The target is the KH-like domain of the GTPase Der from Lactobacillus delbrueckii subsp. bulgaricus.

Target sequence: QRIQSSVLNDLLLEASRLVPAPMVKGKRLRVYYMTQVKTNPPTFVVFCNDPELMHFSYQRFLINQLRENFDFTGTPIKILPRKRK

Starting antibody Fv, each chain numbered sequentially: VH: QVQLVQSGAEVKKPGSSVKVSCKASGYTFTDYNIHWVRQAPGQGLEWMGIIQTYSGTTYYNQRFKGRVTITADESTSTAYMELSSLRSEDTAVYYCARNMLDSIAFDYWGQGTLVTVSS VL: DIVMTQTPLSLSVTPGQPASISCRSSQSLKYLKILAEYHWYLQKPGQSPQLLIYKVSNRASGVPDRFSGSGSGTDFTLKISRVEAEDVGVYYCMQDYLSSVTFGQGTKLEIK

A model of the two together, with the target as the first chain:
């Protein structure tokens, strides 16, 4: 399954508004946009201010949002955080 | 059948390093993360760190303060944990474990590797 | 840093009787339910740990229905409705948050 980037970003914006990434040592992860780069397995690049702020519990939150809105039952989902240029 | 098979027991001197291997089989290695957990004799479980096998990204328990390095080799479906500057209190059984697709719960564990640090 | 506190640290149970183990997280954050997970493991004598309960109340594959988990907020409970001889071992709760995983100190269950 391939999901259009506009749909992904509507989901991402809503998810990040409901559950802001925790602030750690004066820094907060800022997620700018998401795009799907592969379908098998589904792989998503998340552009952000600092990939080192992408904690695995927040990655899991994003994966859960994807699973709640799309059928990825039994399918691994990969998240690749990247720094926005 | 999912299996995690670890390398054999090791006896090490203080100040040296140990590298424990964890070979995965029965599943696609890059679909699941690998954790390392240790247990000193008569003690509880202590999480050491995780590697995301598909990206190589690692997260470590800060208690080890840079002494732990976790790596993975996709071509052999094997994860490694290296602990440097060994001390007697590092004597423990070291486990690798895989988490589930939709949870960080560890659904499969290796058999454990006893590392003894003796003076 | 999160501390997971188990009570009791040891218990001795007559076969067929119930057992209950509690685990409390030191963490009290707004998004804890969403950003943390809570699990239970059993380590039988001489064996690697095995998953019993994941995400508070879900039994892992092959785990008998006499095991159940419950809890909310910072307080979590593992119950065994009828203890059997094969239930002997050390029980651990586990939590994660952000980039850290923490185990409780363990509860040793024995048959008396």
């Amino acid at each position: 399954q391939r999901i259009q980037s506009s749909v992904l970003n509507d989901l991402l914006l809503e998810a990040s508004r409901l559950v802001p990434a925790p602030m750690v040592k004066g820094k907060r992860l800022r997620v700018y946009y998401m795009t799907q780069v592969k379908t098998n397995p589904p792989t998503f690049v998340v552009f952000c201010n600092d990939p080192e702020l992408m904690h695995f519990s927040y990655q899991r939150f994003l994966i859960n949002q994807l699973r709640e809105n799309f059928d990825f039952t039994g399918t691994p989902i990969k998240i690749l955080p990247r720094k926005r240029k | 059948q999912v299996q995690l098979v670890q390398s054999g027991a090791e006896v090490k001197k203080p100040g040296s390093s140990v590298k424990v291997s964890c070979k995965a089989s029965g599943y696609t290695f890059t679909d699941y993360n690998i954790h390392w957990v240790r247990q000193a004799p008569g003690q509880g479980l202590e999480w050491m760190g995780i590697i995301q096998t598909y990206s190589g990204t690692t997260y470590y328990n800060q208690r080890f303060k840079g002494r732990v390095t976790i790596t993975a080799d996709e071509s052999t479906s094997t994860a490694y944990m290296e602990l440097s500057s060994l001390r007697s209190e590092d004597t423990a059984v070291y486990y690798c474990a895989r988490n589930m697709l939709d949870s960080i719960a560890f659904d499969y564990w290796g058999q454990g590797t006893l590392v003894t640090v003796s003076s | 840093d999160i501390v997971m506190t188990q009570t009791p640290l040891s218990l001795s149970v007559t076969p067929g009787q119930p057992a209950s183990i509690s685990c409390r997280s030191s963490q009290s954050l707004k998004y804890l339910k969403i950003l943390a997970e809570y699990h239970w493991y059993l380590q039988k004598p001489g064996q690697s740990p095995q998953l019993l309960i994941y995400k508070v109340s879900n039994r892992a594959s092959g785990v008998p229905d006499r095991f159940s988990g419950s809890g909310s907020g910072t307080d979590f409970t593992l119950k065994i409705s009828r203890v059997e001889a094969e239930d002997v071992g050390v029980y651990y709760c586990m939590q994660d948050y952000l980039s850290s995983v923490t185990f409780g100190q363990g509860t040793k269950l024995e048959i008396k």

All structures and effects on binding described here come from computation, not from measurement.

The first variant combines heavy D31I, Y59L and L101F with light A36E. In the starting template, heavy D31 rests on target P76, heavy L101 on target G74 and P76, and heavy Y59 on target F56 while hydrogen-bonding to the target M54 backbone. Light A36 grazes target R60. With these substitutions, the complex is predicted to form far less readily. No reliable pose emerges, and no single substitution can be blamed.

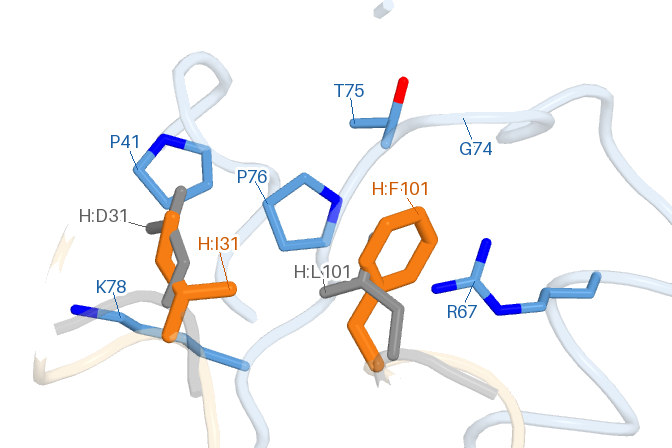
Heavy L101F and D31I near target R67, G74, P76 and K78, with old side chains gray, new ones orange and target residues blue. Each close-up shows one of several predicted models, with close polar atoms joined by dashes; some don't hold up in repeat predictions, and the text doesn't count them.

The next variant joins heavy Y54M to light Y31M, D96Y and S99F. Heavy Y54 lies along target K78 to L80, bonding to the I79 backbone, and light Y31 covers target V19 and P20. Light D96 and S99 flank target F56, the former pairing with target R60, the latter bonding to target H55. Predicted binding is far worse than the template's, with no dependable pose. Removing several polar contacts at once may be responsible.

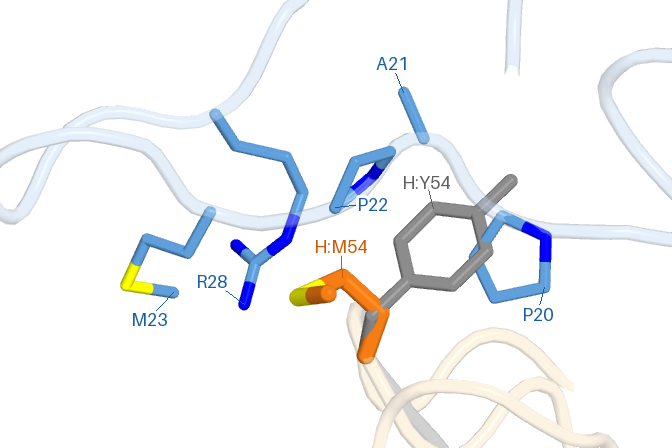
Heavy Y54M, with the template overlaid on the new pose, beside target P20 to M23 and R28.

Heavy Q52E is tried with light I34Y, Y97F and S99D. Heavy Q52 hydrogen-bonds to target Q59, light I34 meets target V19 and F61, light Y97 skims target P22 and S57, and light S99 engages target H55 and F56. Together they seem not to matter for modelled binding, and the template stays. Light Y34 adds target L18, but heavy E52 and light D99 lose the old hydrogen bonds, and heavy Y54 shifts toward target K38 and P41. Gains and losses may cancel.

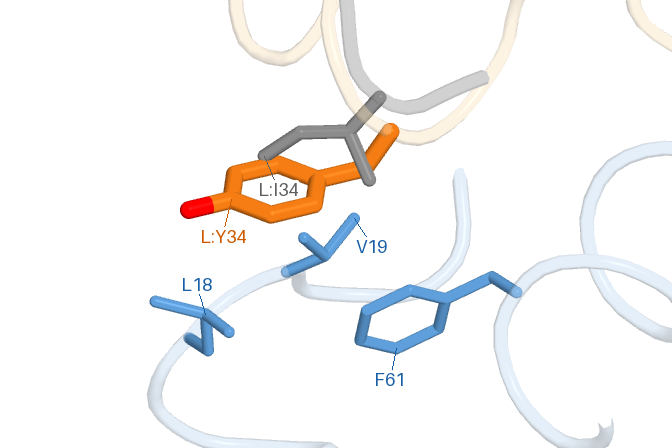
Light I34Y with target L18, V19 and F61.

Light L98Y replaces a leucine that sits against target P22 and H55 while its backbone bonds to target S57. Swapping it in is expected to leave a much weaker binder. The pose becomes uncertain, perhaps because the larger ring cannot fit while those backbone bonds hold.

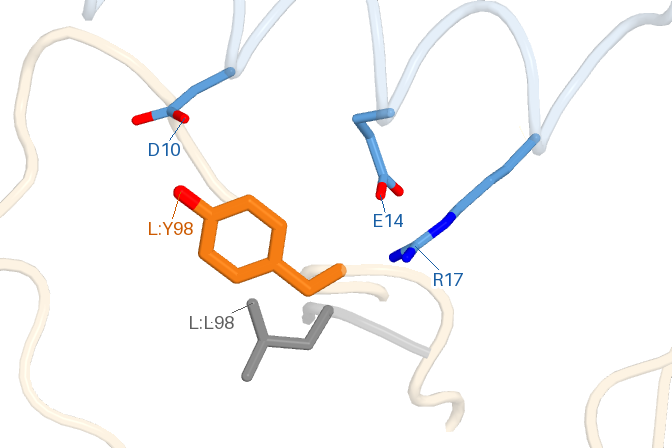
Light L98Y, with the template overlaid on the new pose, beside target D10, E14 and R17.

Light Y97T alters the neighbouring residue, which only brushes target P22 and S57. Introducing it lowers predicted affinity. Threonine still brushes target S57 and heavy D102 gains a salt bridge to target R67, but light L35 and L98 leave target P22, and light D96 leaves target F56. A beta-branched residue here may disturb how the light loops sit.

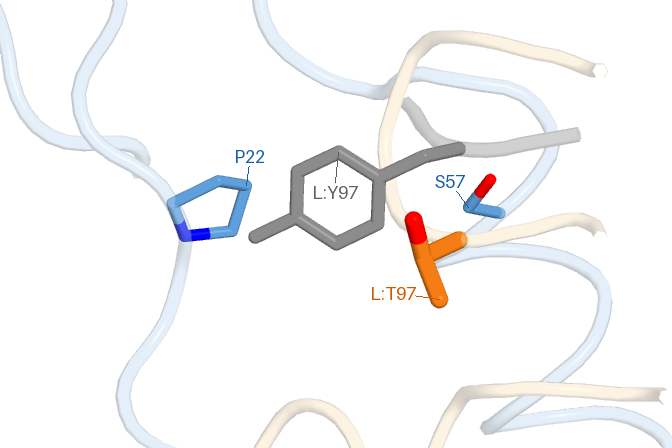
Light Y97T with target P22 and S57.

Heavy Q52E now comes alone, changing the amide that bonds to target Q59 into an acid. This variant is modelled to bind far more loosely, without a settled pose. Losing a hydrogen-bond donor or burying a charge could explain it, in which case the accompanying substitutions compensate in the earlier combination.

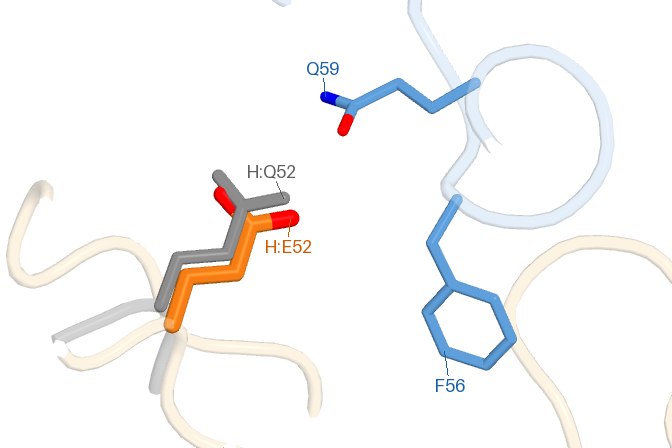
Heavy Q52E with target F56 and Q59.

Heavy L101Y enlarges the CDR-H3 residue lying on target G74 and P76. With this substitution, the complex is predicted to form about as readily, so the template is kept. The tyrosine contacts target R67 and G74, with a hydrogen bond to each involving a backbone. There seems to be room for a ring, though the added bonds bring no evident benefit.

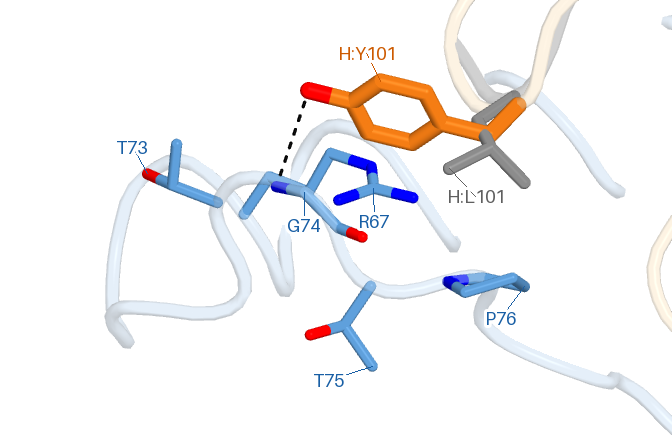
Heavy L101Y with target R67 and T73 to P76.

Heavy Q52Y is combined with light Y31A, D96W and S99I. On the target, the old residues respectively bond to Q59, cover V19 and P20, pair with R60, and bond to H55, the last two also touching F56. Computed binding is far worse than the template's, and the Fv cannot be placed reliably. Bulky replacements for the polar groups around target F56 are a plausible cause, though none is isolated.

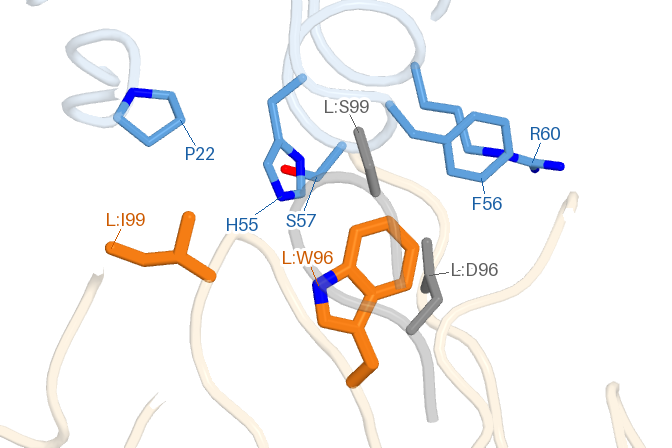
Light D96W and S99I with target P22, H55, F56, S57 and R60.

Light E37Y exchanges a CDR-L1 glutamate that lies against target R60 and forms a salt bridge with it. The substitution seems to hurt predicted binding severely, leaving no trustworthy pose. Tyrosine cannot balance the arginine's charge, which suggests that the ion pair matters even with light D96 present.

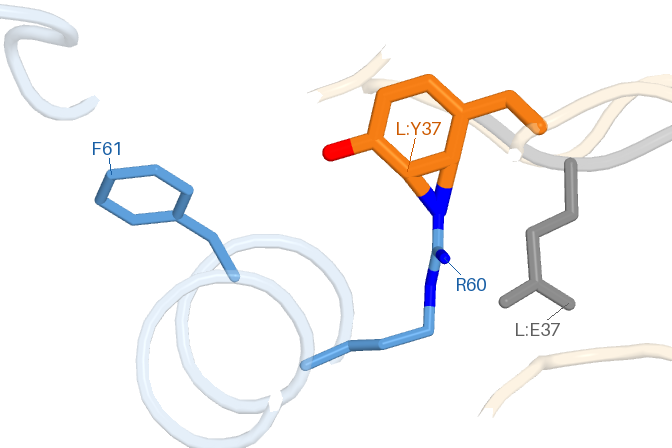
Light E37Y with target R60 and F61.

Light Y97N returns to the tyrosine at the edge of target P22 and S57. Swapping it in is expected to leave an about equally good binder, and it is not carried forward. The new residue's backbone bonds to target S57 and light L98 gains target S57 and Y58, while light Y31 loses target V19 and P20. An aromatic ring appears dispensable here.

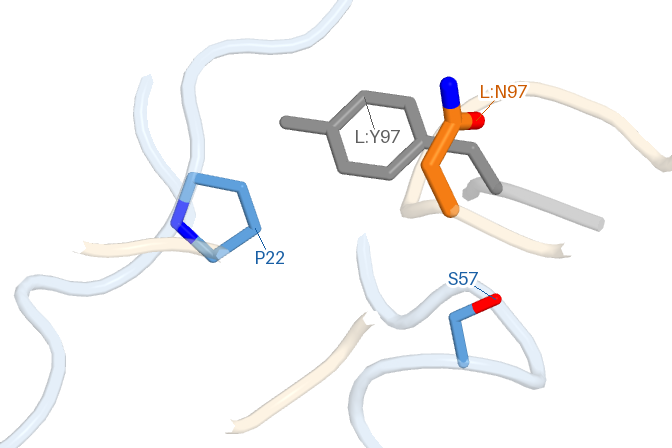
Light Y97N with target P22 and S57.

Heavy L101D puts an acid where leucine meets target G74 and P76. Introducing it sharply lowers computed affinity, and no clear pose results. Since tyrosine is tolerated, this patch probably prefers a sizeable neutral side chain to a short carboxylate that is costly to strip of water.

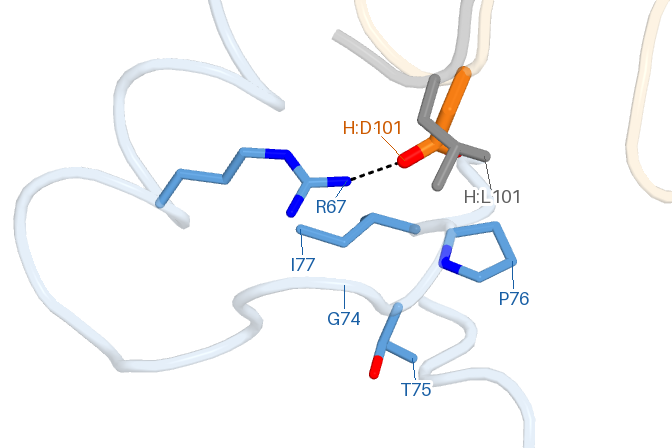
Heavy L101D with target R67 and G74 to I77.

Light S99Y replaces the serine that bonds to target H55 and touches target F56. In the prediction, this variant probably binds more loosely. The ring reaches target V24 as well as H55 and F56, but the hydrogen bond goes. Extra packing may not repay the loss of a close polar contact.

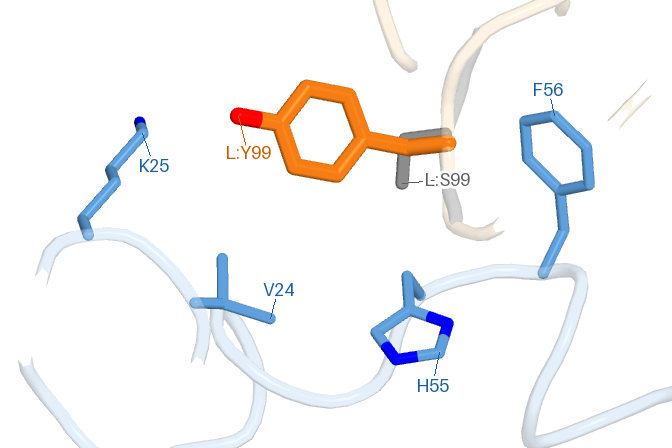
Light S99Y with target V24, K25, H55 and F56.

Light S99D, alone this time, changes the same serine beside target H55 and F56. With this substitution, the complex is predicted to form far more readily, and the variant becomes the template. Aspartate rests against target H55 and hydrogen-bonds to the target F56 backbone. A short acceptor apparently suits this stretch of main chain, and it may be what offsets heavy Q52E in the earlier combination.

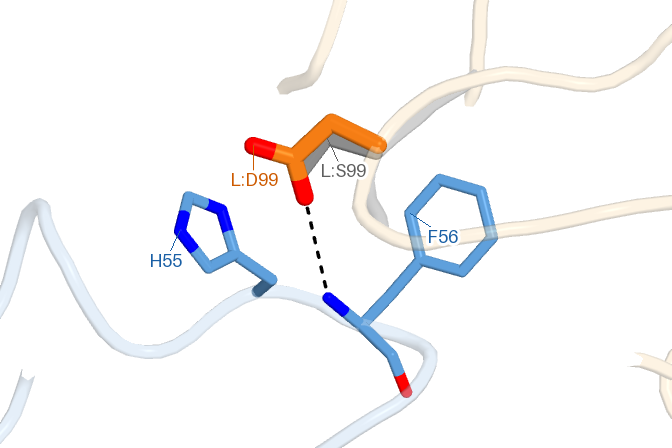
Light S99D with target H55 and F56.

On this template, heavy L101T, D102H and I104D come with light D96E. On the target, heavy L101 touches G74 and P76, heavy D102 grazes R67, heavy I104 meets F56, and light D96 contacts F56 and pairs with R60. Modelled binding is far worse than the template's. Heavy T101 and H102 engage target R67 and G74, and both new acids pair with target R60. However, heavy W47 and D104 are off target F56, and light L98 loses a backbone bond to target S57. Added ion pairs may be a poor trade for that packing.

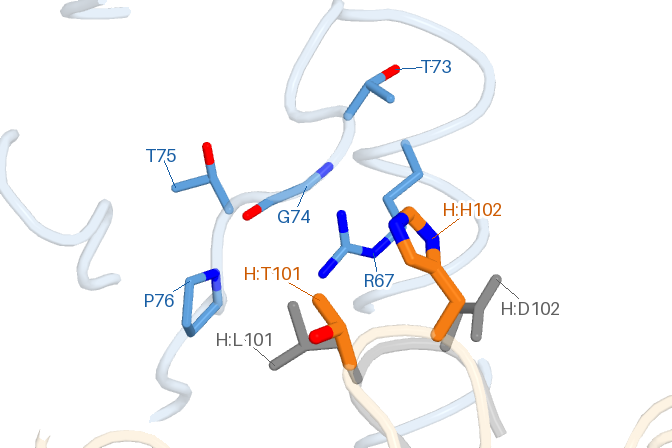
Heavy L101T and D102H with target R67 and T73 to P76.

Heavy D102K reverses the charge of a residue in marginal contact with target R67. It seems to hurt computed binding greatly, and the pose is unresolved. Repulsion from the arginine is the likely reason, since charges can interact without close packing.

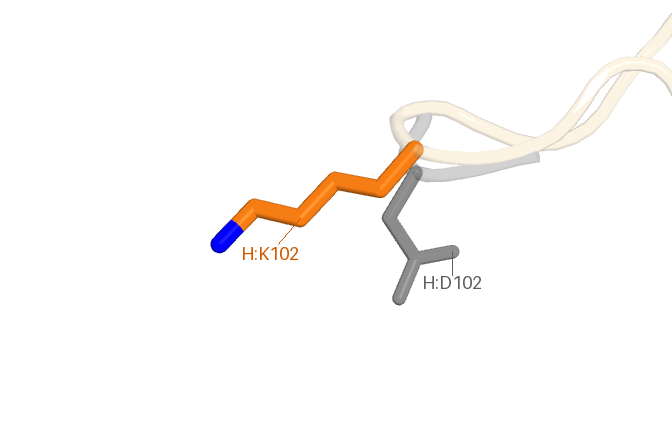
Heavy D102K, with the template overlaid on the new pose and no target residue near enough to draw.

Heavy T30D and T57R are tried with light I34Y and S100T. Heavy T30 skims target K78, heavy T57 has no steady partner, light I34 meets target V19 and F61, and light S100 skims target F56. Swapping these in is expected to leave a stronger binder, and all four enter the template. Heavy R57 bonds to the backbone of target P51 and M54 and lies on target P81, light Y34 adds target L18, and the other two remain peripheral. Heavy D31 also gains a salt bridge to target K78. The wider footprint may explain the gain, but the credit belongs to the set.

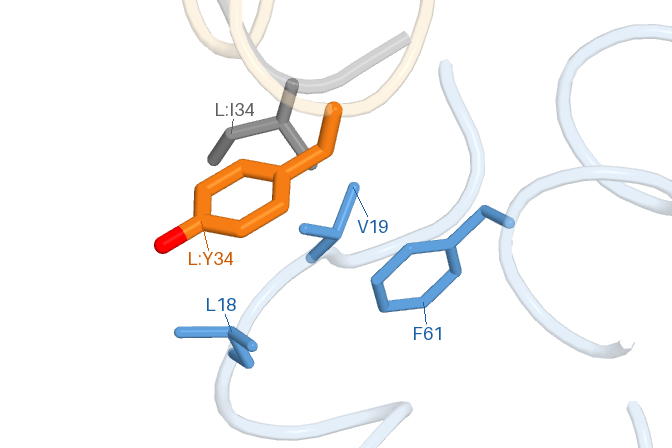
Light I34Y with target L18, V19 and F61.

Heavy M100P changes a CDR-H3 residue with no lasting target contact. Introducing it slightly raises predicted affinity, and it joins the template. Proline makes no steady contact either. Heavy Q52 and R57 settle against target F56 as heavy W47 leaves it, and hydrogen bonds are both gained and lost. The contacts offer no clear explanation, though proline may stiffen the loop.

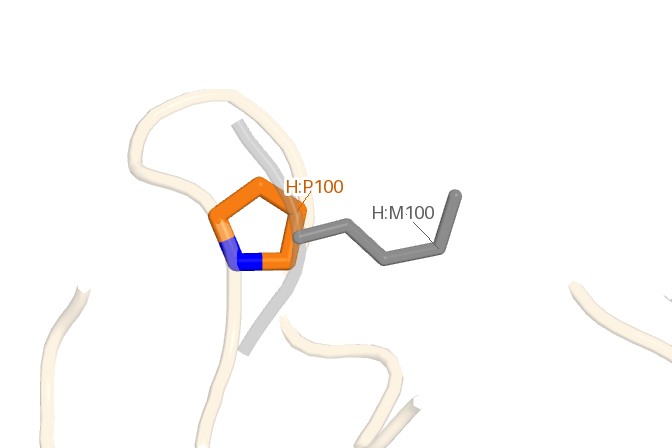
Heavy M100P, with no target residue near enough to draw.

Light D99N neutralizes an aspartate that now touches target H55 and F56 and bonds to the backbone of target F56 and S57. This variant is modelled to bind much like the template, which is retained. Asparagine keeps the packing and the target F56 bond, and bonds to target H55 instead of S57. Shape and hydrogen bonding therefore seem more important here than charge.

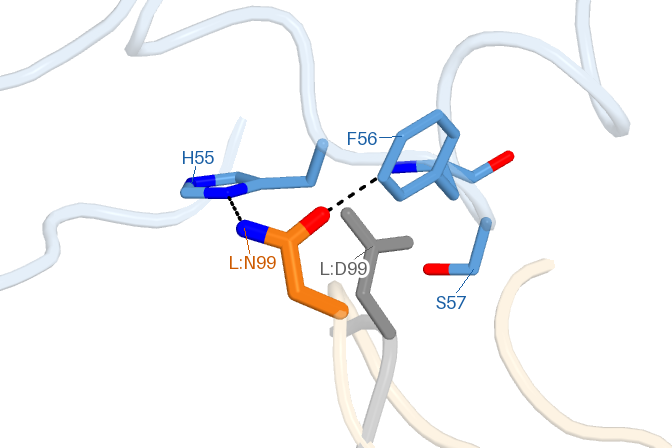
Light D99N with target H55, F56 and S57.

The best design carries heavy T30D, T57R and M100P with light I34Y, S99D and S100T. It is predicted to bind far better than the starting Fv, with a confidently modelled interface.

Final sequence: VH: QVQLVQSGAEVKKPGSSVKVSCKASGYTFDDYNIHWVRQAPGQGLEWMGIIQTYSGRTYYNQRFKGRVTITADESTSTAYMELSSLRSEDTAVYYCARNPLDSIAFDYWGQGTLVTVSS VL: DIVMTQTPLSLSVTPGQPASISCRSSQSLKYLKYLAEYHWYLQKPGQSPQLLIYKVSNRASGVPDRFSGSGSGTDFTLKISRVEAEDVGVYYCMQDYLDTVTFGQGTKLEIK

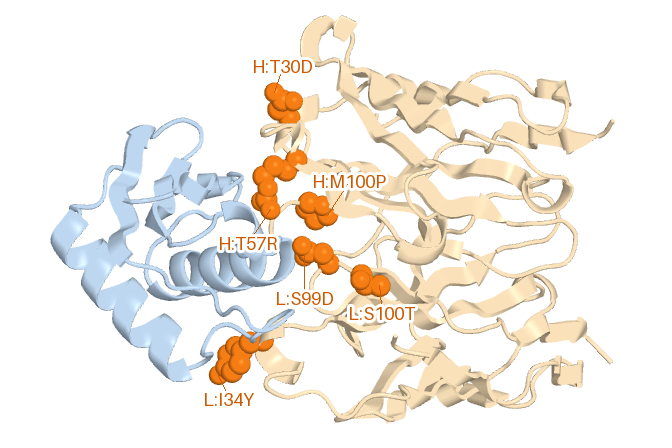
The whole final complex, with the target pale blue, the binder pale orange and side chains that differ from the start as orange spheres.

The predictions favor a binder that surrounds target F56, here with heavy I50, Q52 and R57, and offers the adjacent target backbone a short hydrogen-bond acceptor. Aspartate at light 99 gives the clearest single gain, asparagine serves about as well, and tyrosine is probably worse than serine. They also favor acids facing the target's basic residues: light E37 and D96 at R60, heavy D102 at R67, and heavy D31 at K78. Of these, only light E37 and heavy D102 are tested individually.

Nonpolar contact with target V19, P20, P22 and F61 comes from light Y31, Y34, L35 and L98, while heavy Y54 lies along the target strand from K78 to L80. The predictions prefer leucine to tyrosine at light 98, glutamine to glutamate at heavy 52, and leucine or tyrosine to aspartate at heavy 101, with a slight preference for proline at heavy 100. They disfavor threonine at light 97, tyrosine at light 37, lysine at heavy 102, and combinations that put bulky side chains in place of the polar residues around target F56 and R60.